# Mutations in a helical minibinder against a Campylobacter SMI1/KNR4 protein

The site on the target, an SMI1/KNR4 family protein from Campylobacter, posed a problem of mixed chemistry: aromatic and aliphatic side chains lay among acidic and basic ones. Covering nonpolar surface is generally favorable, whereas taking water away from charged groups carries a cost.

Target sequence: MEWKYVKNTTIDRILEVEKQYNIKLPEDLKQCILSYNNGRPSYNIFDTQKTKNRTIKKLLSYNKEDKENIFTFANIIGEENKNCFPIAIDEFGNFICLQDNKIVLWLHETASVEFIANSFNEFLELLHK

Starting binder, 63 residues: MDREEERREKEKRIEYFERKVRELERRMRSGGNRERYARLLAHYRLMLIFLYSELEEDEEEEQ

The predicted pose of the binder on its target:
Amino acid sequence: MEWKYVKNTTIDRILEVEKQYNIKLPEDLKQCILSYNNGRPSYNIFDTQKTKNRTIKKLLSYNKEDKENIFTFANIIGEENKNCFPIAIDEFGNFICLQDNKIVLWLHETASVEFIANSFNEFLELLHK
Amino acid sequence: MDREEERREKEKRIEYFERKVRELERRMRSGGNRERYARLLAHYRLMLIFLYSELEEDEEEEQ
């Protein structure tokens, strides 16, 4: 799988996000962020438990200076769903989120959640053309 | 996806969000849950801001 538009980040910036939002990110997710921050995966189609042919646009950036970053979007979900932390965005403004160490899709128009995978690496394995 | 297809996809997303904004503005004028509609409207407008910015950056890089 190829990743485009990567903007490198640092472990310190990831640690800053963990501290600011009082969250512990899974190790598999941190390794992906370190390698592919802000990246758009070439295989971008996945199914949720409820819906086929969802897409991922990109990973949200851990750099404050980047557009579509964690800091801009983390508060949007927080008022409606405390257990849901955004890690990626789709083309329609929905978020792929970490929830109770699982990967879910948060649908912004309804504030509802659809299950995707039990881990971030499992989510990446679901991505296809 | 080459650059031209990516630009078309961004333009399609812009049209989508612009339509959503117009629909919400009409709903807010006719009543209903104004707080919920205002949050959705803010979300759609933020998506537009990022998409317009991406198109502007792409045009600058091509020049």

All structures and changes in binding described here were computed, not measured. Each trial mutated the running best, initially the starting binder. Residues belong to the binder unless assigned to the target.

(1) Modeling suggested that, upon F17W/R39K/E54D, the binder lost affinity. On helix 1, Trp17 kept the contact with target Phe92 and also reached target Gly93 and His108. On helix 2, however, Lys39 lost the salt bridge to target Glu80, and Asp54 lost those to target Arg40 and Lys57. Both charges were conserved, so reach and geometry may have mattered.

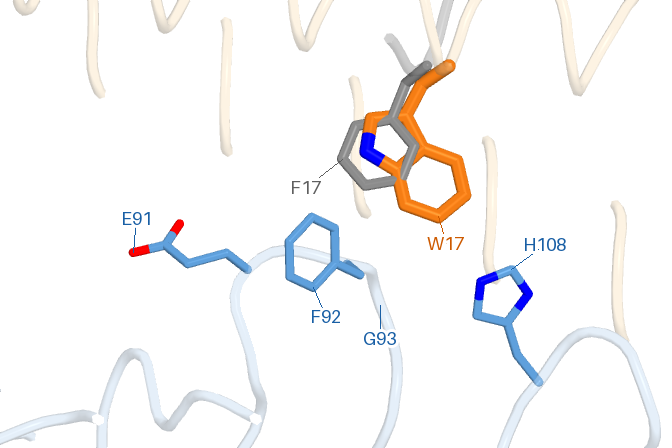
F17W near target Glu91, Phe92, Gly93 and His108, with the old side chain gray, the new one orange and target residues blue. Dashes in these pictures mark polar contacts in a single prediction; the discussion ignores those that don't recur across predictions.

(2) With F17M/Y44M/E54D present, the binder's hold was predicted to loosen greatly. Phe17 had rested against target Phe92, while Tyr44 had contacted target His108 and hydrogen-bonded to target Glu109. The variant could not be placed reliably, but removing both rings while shortening Glu54 plausibly weakened several anchors at once.

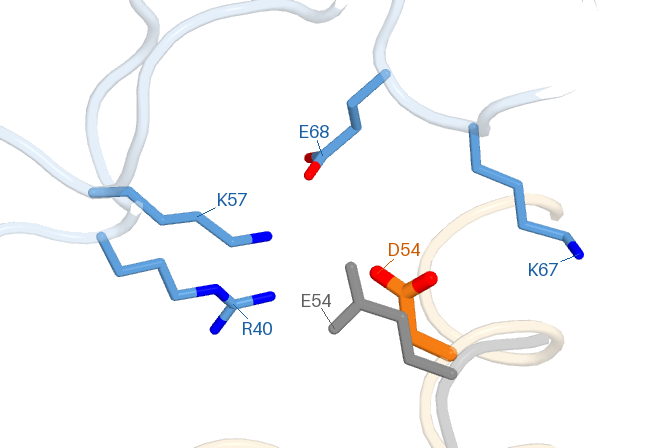
E54D laid onto the earlier pose, near target Arg40, Lys57, Lys67 and Glu68.

(3) As a variant of the running best, E6I/F50N was a weaker predicted binder. Glu6 had hydrogen-bonded to target Tyr5, and Phe50 had lain against target Lys67, Glu68, Thr72 and Phe73. The new binding mode was uncertain, and neither mutation could be singled out.

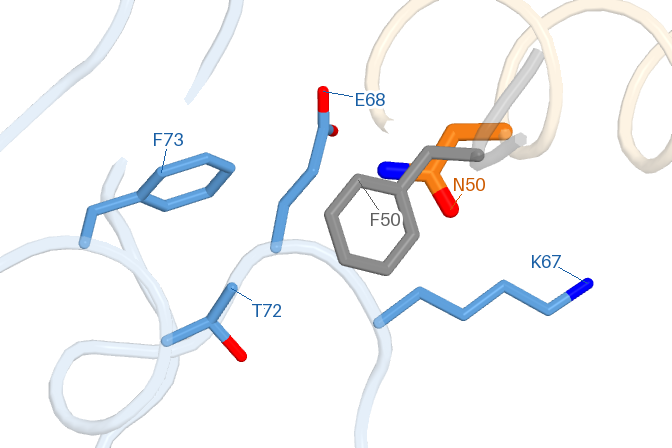
F50N with target Lys67, Glu68, Thr72 and Phe73.

(4) Modeling indicated that R13N/L40Q/F50N lowered affinity. Asn13 gave up the packing against target Glu91 and Phe92, Asn50 retained only target Glu68, and Glu54 lost its bridge to target Lys57. Position 40, formerly marginal, gained a hydrogen bond to the backbone of target Glu109, which apparently did not compensate.

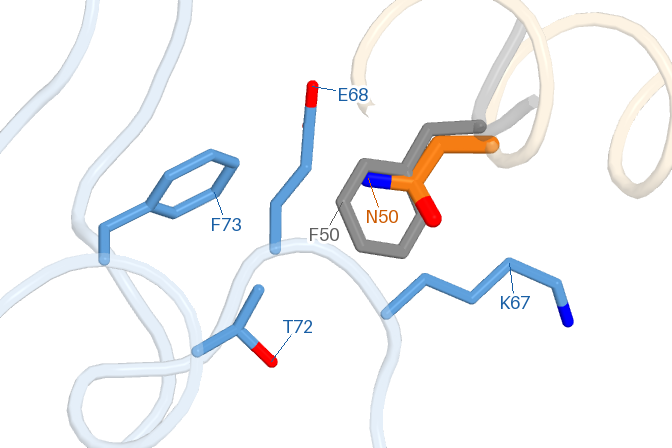
F50N beside target Lys67, Glu68, Thr72 and Phe73.

(5) With E6Q/L40I, the binder's hold was expected to stay about the same, and the mutations were not kept. Gln6 preserved the hydrogen bond to target Tyr5 and added packing there, while Ile40 met target Glu109. Glu54 again lost its bridge to target Lys57, suggesting that this bridge alone was not decisive.

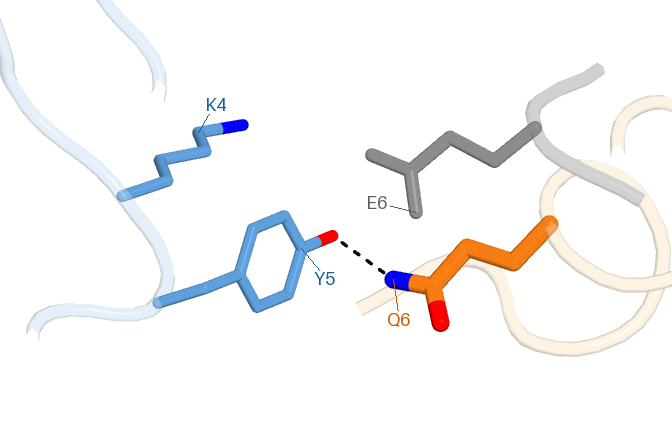
E6Q with target Lys4 and Tyr5.

(6) The H43Q/E54K variant was computed to be a much weaker binder. His43 had contacted target Phe95 and His108 and hydrogen-bonded to the backbone of target Gly93. No dependable structure emerged, but glutamine removed a ring from this patch, and Lys54 may have been repelled by target Arg40 and Lys57.

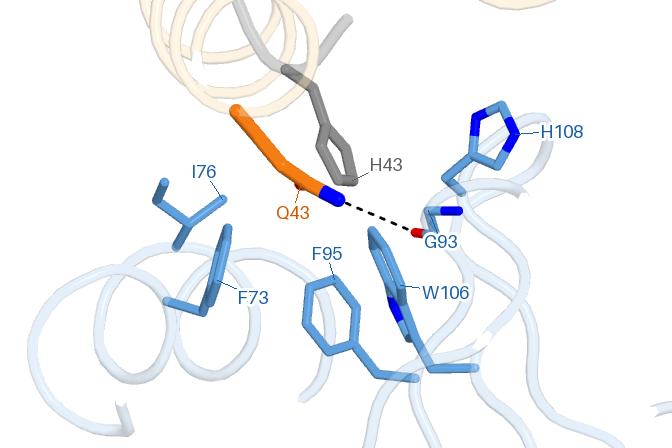
H43Q among target Phe73, Ile76, Gly93, Phe95, Trp106 and His108.

(7) Upon E6F/F17L/Y44D, the modeled binder lost affinity. Phe6 packed against target Tyr5 and Arg40, but Leu17 no longer reached target Phe92, and Asp44 only grazed target His108. The lost aromatic packing, and perhaps a new acid near target Glu109, seemed to outweigh the added contact.

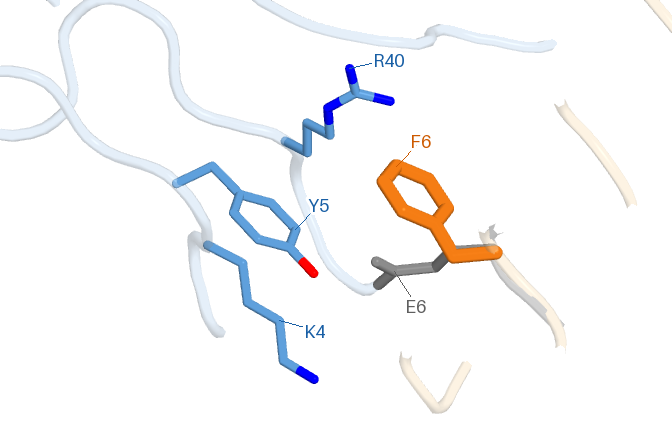
E6F with target Lys4, Tyr5 and Arg40.

(8) With R36F/E54R, the predicted hold loosened sharply. Phenylalanine could not reproduce the hydrogen bond from Arg36 to the backbone of target Glu109, and Arg54 reversed a charge that had faced basic target residues. Repulsion was plausible, as in trial 6, although the complex could not be modeled with confidence.

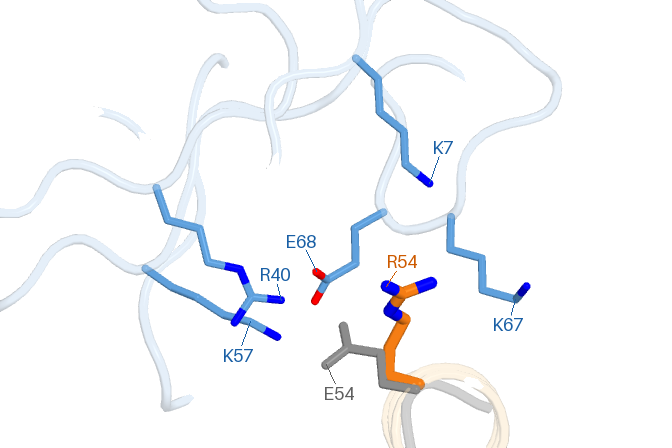
E54R laid onto the earlier pose, near target Lys7, Arg40, Lys57, Lys67 and Glu68.

(9) R13I/E25Q/F50N was a stronger predicted binder and became the running best. Ile13 covered target Glu91 and Phe92 as arginine had, but with a compact nonpolar side chain. Position 25 remained outside the interface, and Asn50 touched only target Lys67. Tyr16 gained hydrogen bonds to target His108 and Glu109, while Glu6 and Tyr44 lost their earlier ones. Because F50N had also accompanied two losses, Ile13 was a plausible contributor, though it was not tested alone.

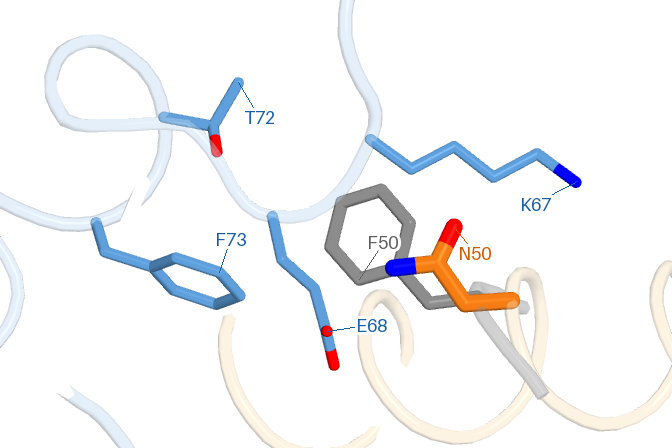
F50N near target Lys67, Glu68, Thr72 and Phe73.

(10) Modeling suggested that Y16F/M47I cost the binder much of its affinity. Lacking the hydroxyl, Phe16 lost the hydrogen bonds to target His108 and Glu109, and its packing went too. Met47 had reached target Phe73, Ile89 and Gly93, whereas the shorter, branched Ile47 merely brushed the glycine.

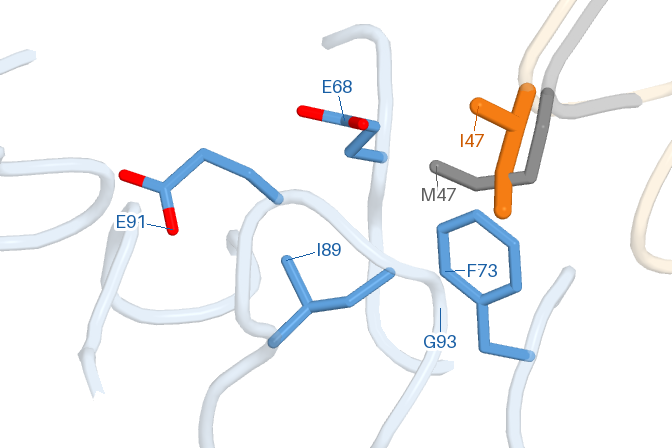
M47I with target Glu68, Phe73, Ile89, Glu91 and Gly93.

(11) With K20M/H43F present, the hold was predicted to tighten, and both mutations were carried forward. Met20 gave up a salt bridge to target Glu109 but packed against both that residue and target His108. Phe43 lost the hydrogen bond to target Gly93 while staying against target Phe73, Ile76, Gly93 and Phe95. This largely nonpolar patch probably suited a phenyl ring better than a polar imidazole.

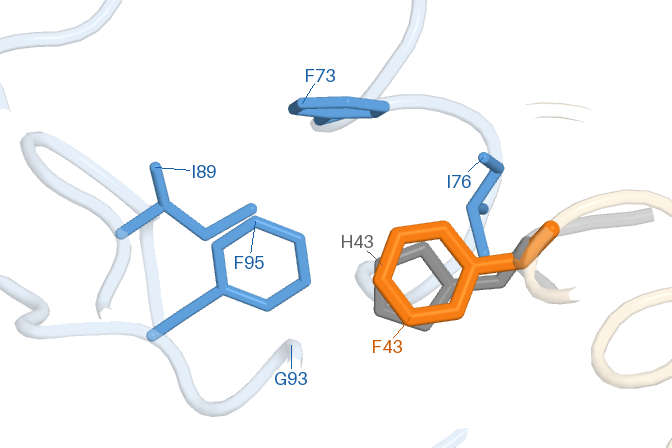
H43F among target Phe73, Ile76, Ile89, Gly93 and Phe95.

(12) As a variant of the running best, R34P/E56A was predicted to bind about equally well and was not retained. Neither helix 2 position engaged the target before or after. New contacts from Arg39 to target Asn75 and from Phe43 to target Ile89 brought no evident benefit.

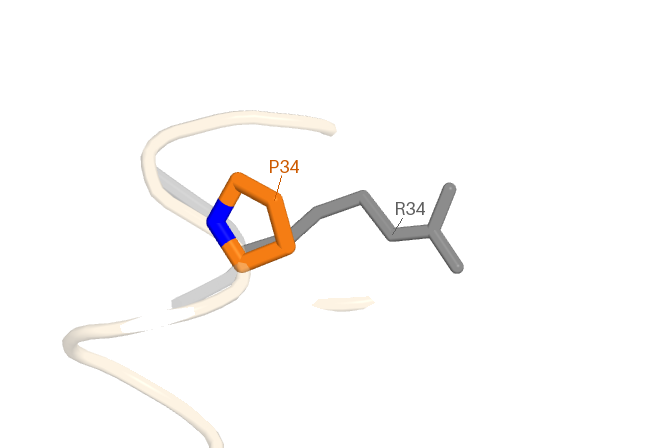
R34P, with no target residue close enough to be drawn.

(13) Upon R39D/N50F, modeled affinity fell steeply. Arg39 had bridged to target Glu79 and Glu80 and hydrogen-bonded to the backbone of target Ile76. Asp39 made no stable contact, possibly because those acids repelled it. The binder adopted a different pose, in which the restored Phe50 only skimmed target Glu91, Phe92 and Gly93.

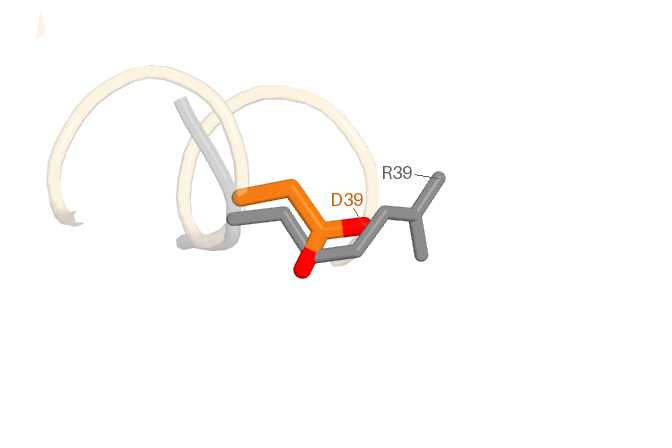
R39D, with the old binder laid onto the new pose and no target residue close enough to be drawn.

(14) With F17R/Y44K/M47Y, the hold was expected to loosen greatly. Phe17, Tyr44 and Met47 had contacted target Phe92, His108 and Ile89, respectively. The new arrangement was unresolved, but exchanging two rings for flexible cations probably sacrificed packing, and Tyr47 may have been too bulky.

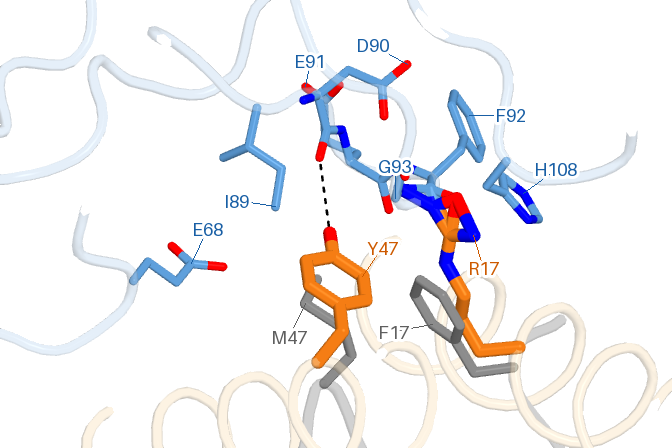
M47Y and F17R with target Glu68, Ile89, Asp90, Glu91, Phe92, Gly93 and His108.

(15) L46M/N50H was a far weaker binder in the prediction. Leu46 had only lightly touched target Thr72 and Phe73, as had Asn50 target Lys67 and Glu68. The variant had no reliable placement, and these slight contacts did not explain so large a loss.

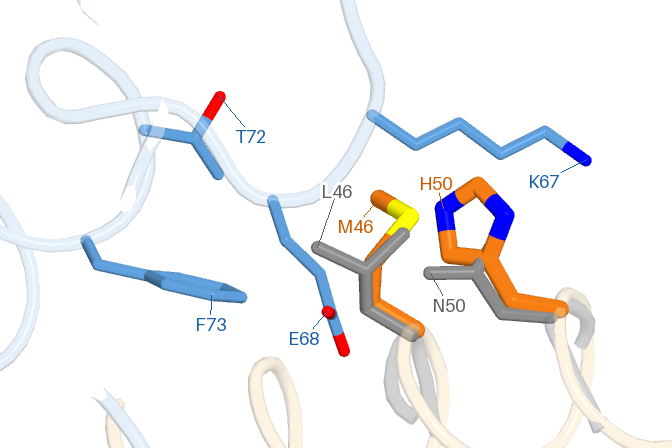
L46M/N50H laid onto the earlier pose, near target Lys67, Glu68, Thr72 and Phe73.

(16) Modeling suggested that, upon I13R/F43H, the binder lost much of its affinity. These reversions removed Ile13 from target Glu91 and Phe92, and Phe43 from the patch around target Phe73 and Phe95. Although the new contacts were uncertain, the result indicated that at least one of these two nonpolar residues was important.

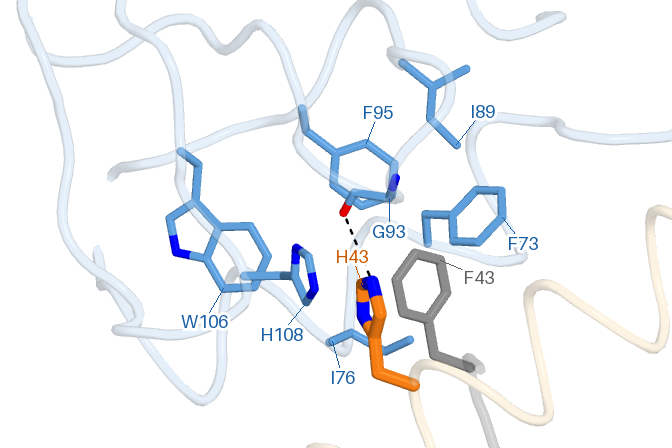
F43H among target Phe73, Ile76, Ile89, Gly93, Phe95, Trp106 and His108.

(17) With L24A/S53D present, the predicted hold tightened, and both mutations were kept. Position 24 made no lasting target contact in either form. Ser53 had scarcely reached target Lys67, whereas Asp53 formed a salt bridge with it, the likelier source of the gain, though the mutations were not separated.

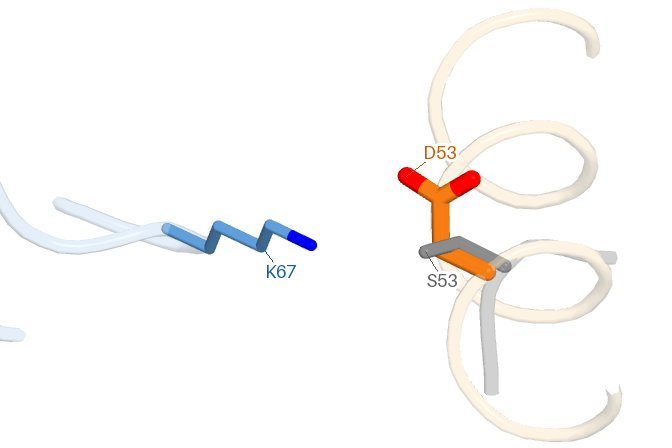
S53D with target Lys67.

The best design overall came from trial 17 and carried R13I/K20M/L24A/E25Q/H43F/F50N/S53D. It was predicted to bind far better than the starting binder, with a confidently modeled interface.

Final sequence: MDREEERREKEKIIEYFERMVREAQRRMRSGGNRERYARLLAFYRLMLINLYDELEEDEEEEQ

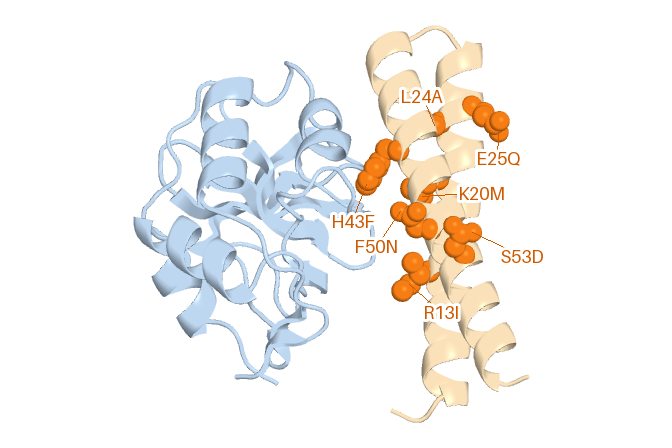
The final complex, with the target pale blue, the binder pale orange and side chains that differ from the start as orange spheres.

The predictions favored a nonpolar center flanked by complementary charges. On helix 2, this meant aromatic Phe43 against target Phe73, Ile76, Ile89, Gly93 and Phe95, supported by Leu46 on target Phe73, unbranched Met47 on target Ile89, and Tyr44 on target His108. On helix 1, Ile13 and Phe17 covered target Phe92, while nonpolar Met20 and the hydrogen-bonding Tyr16 engaged target His108 and Glu109. At the edges, Arg36 and Arg39 paired with target Glu80, and Asp53 with target Lys67. Position 50 did not require a ring.

The predictions disfavored variants that replaced Tyr16, Phe17, Arg39, Tyr44 or Met47, shortened Glu54 or reversed its charge, or carried L46M/N50H or I13R/F43H. Because every trial combined mutations, these preferences remained inferences at the level of single positions.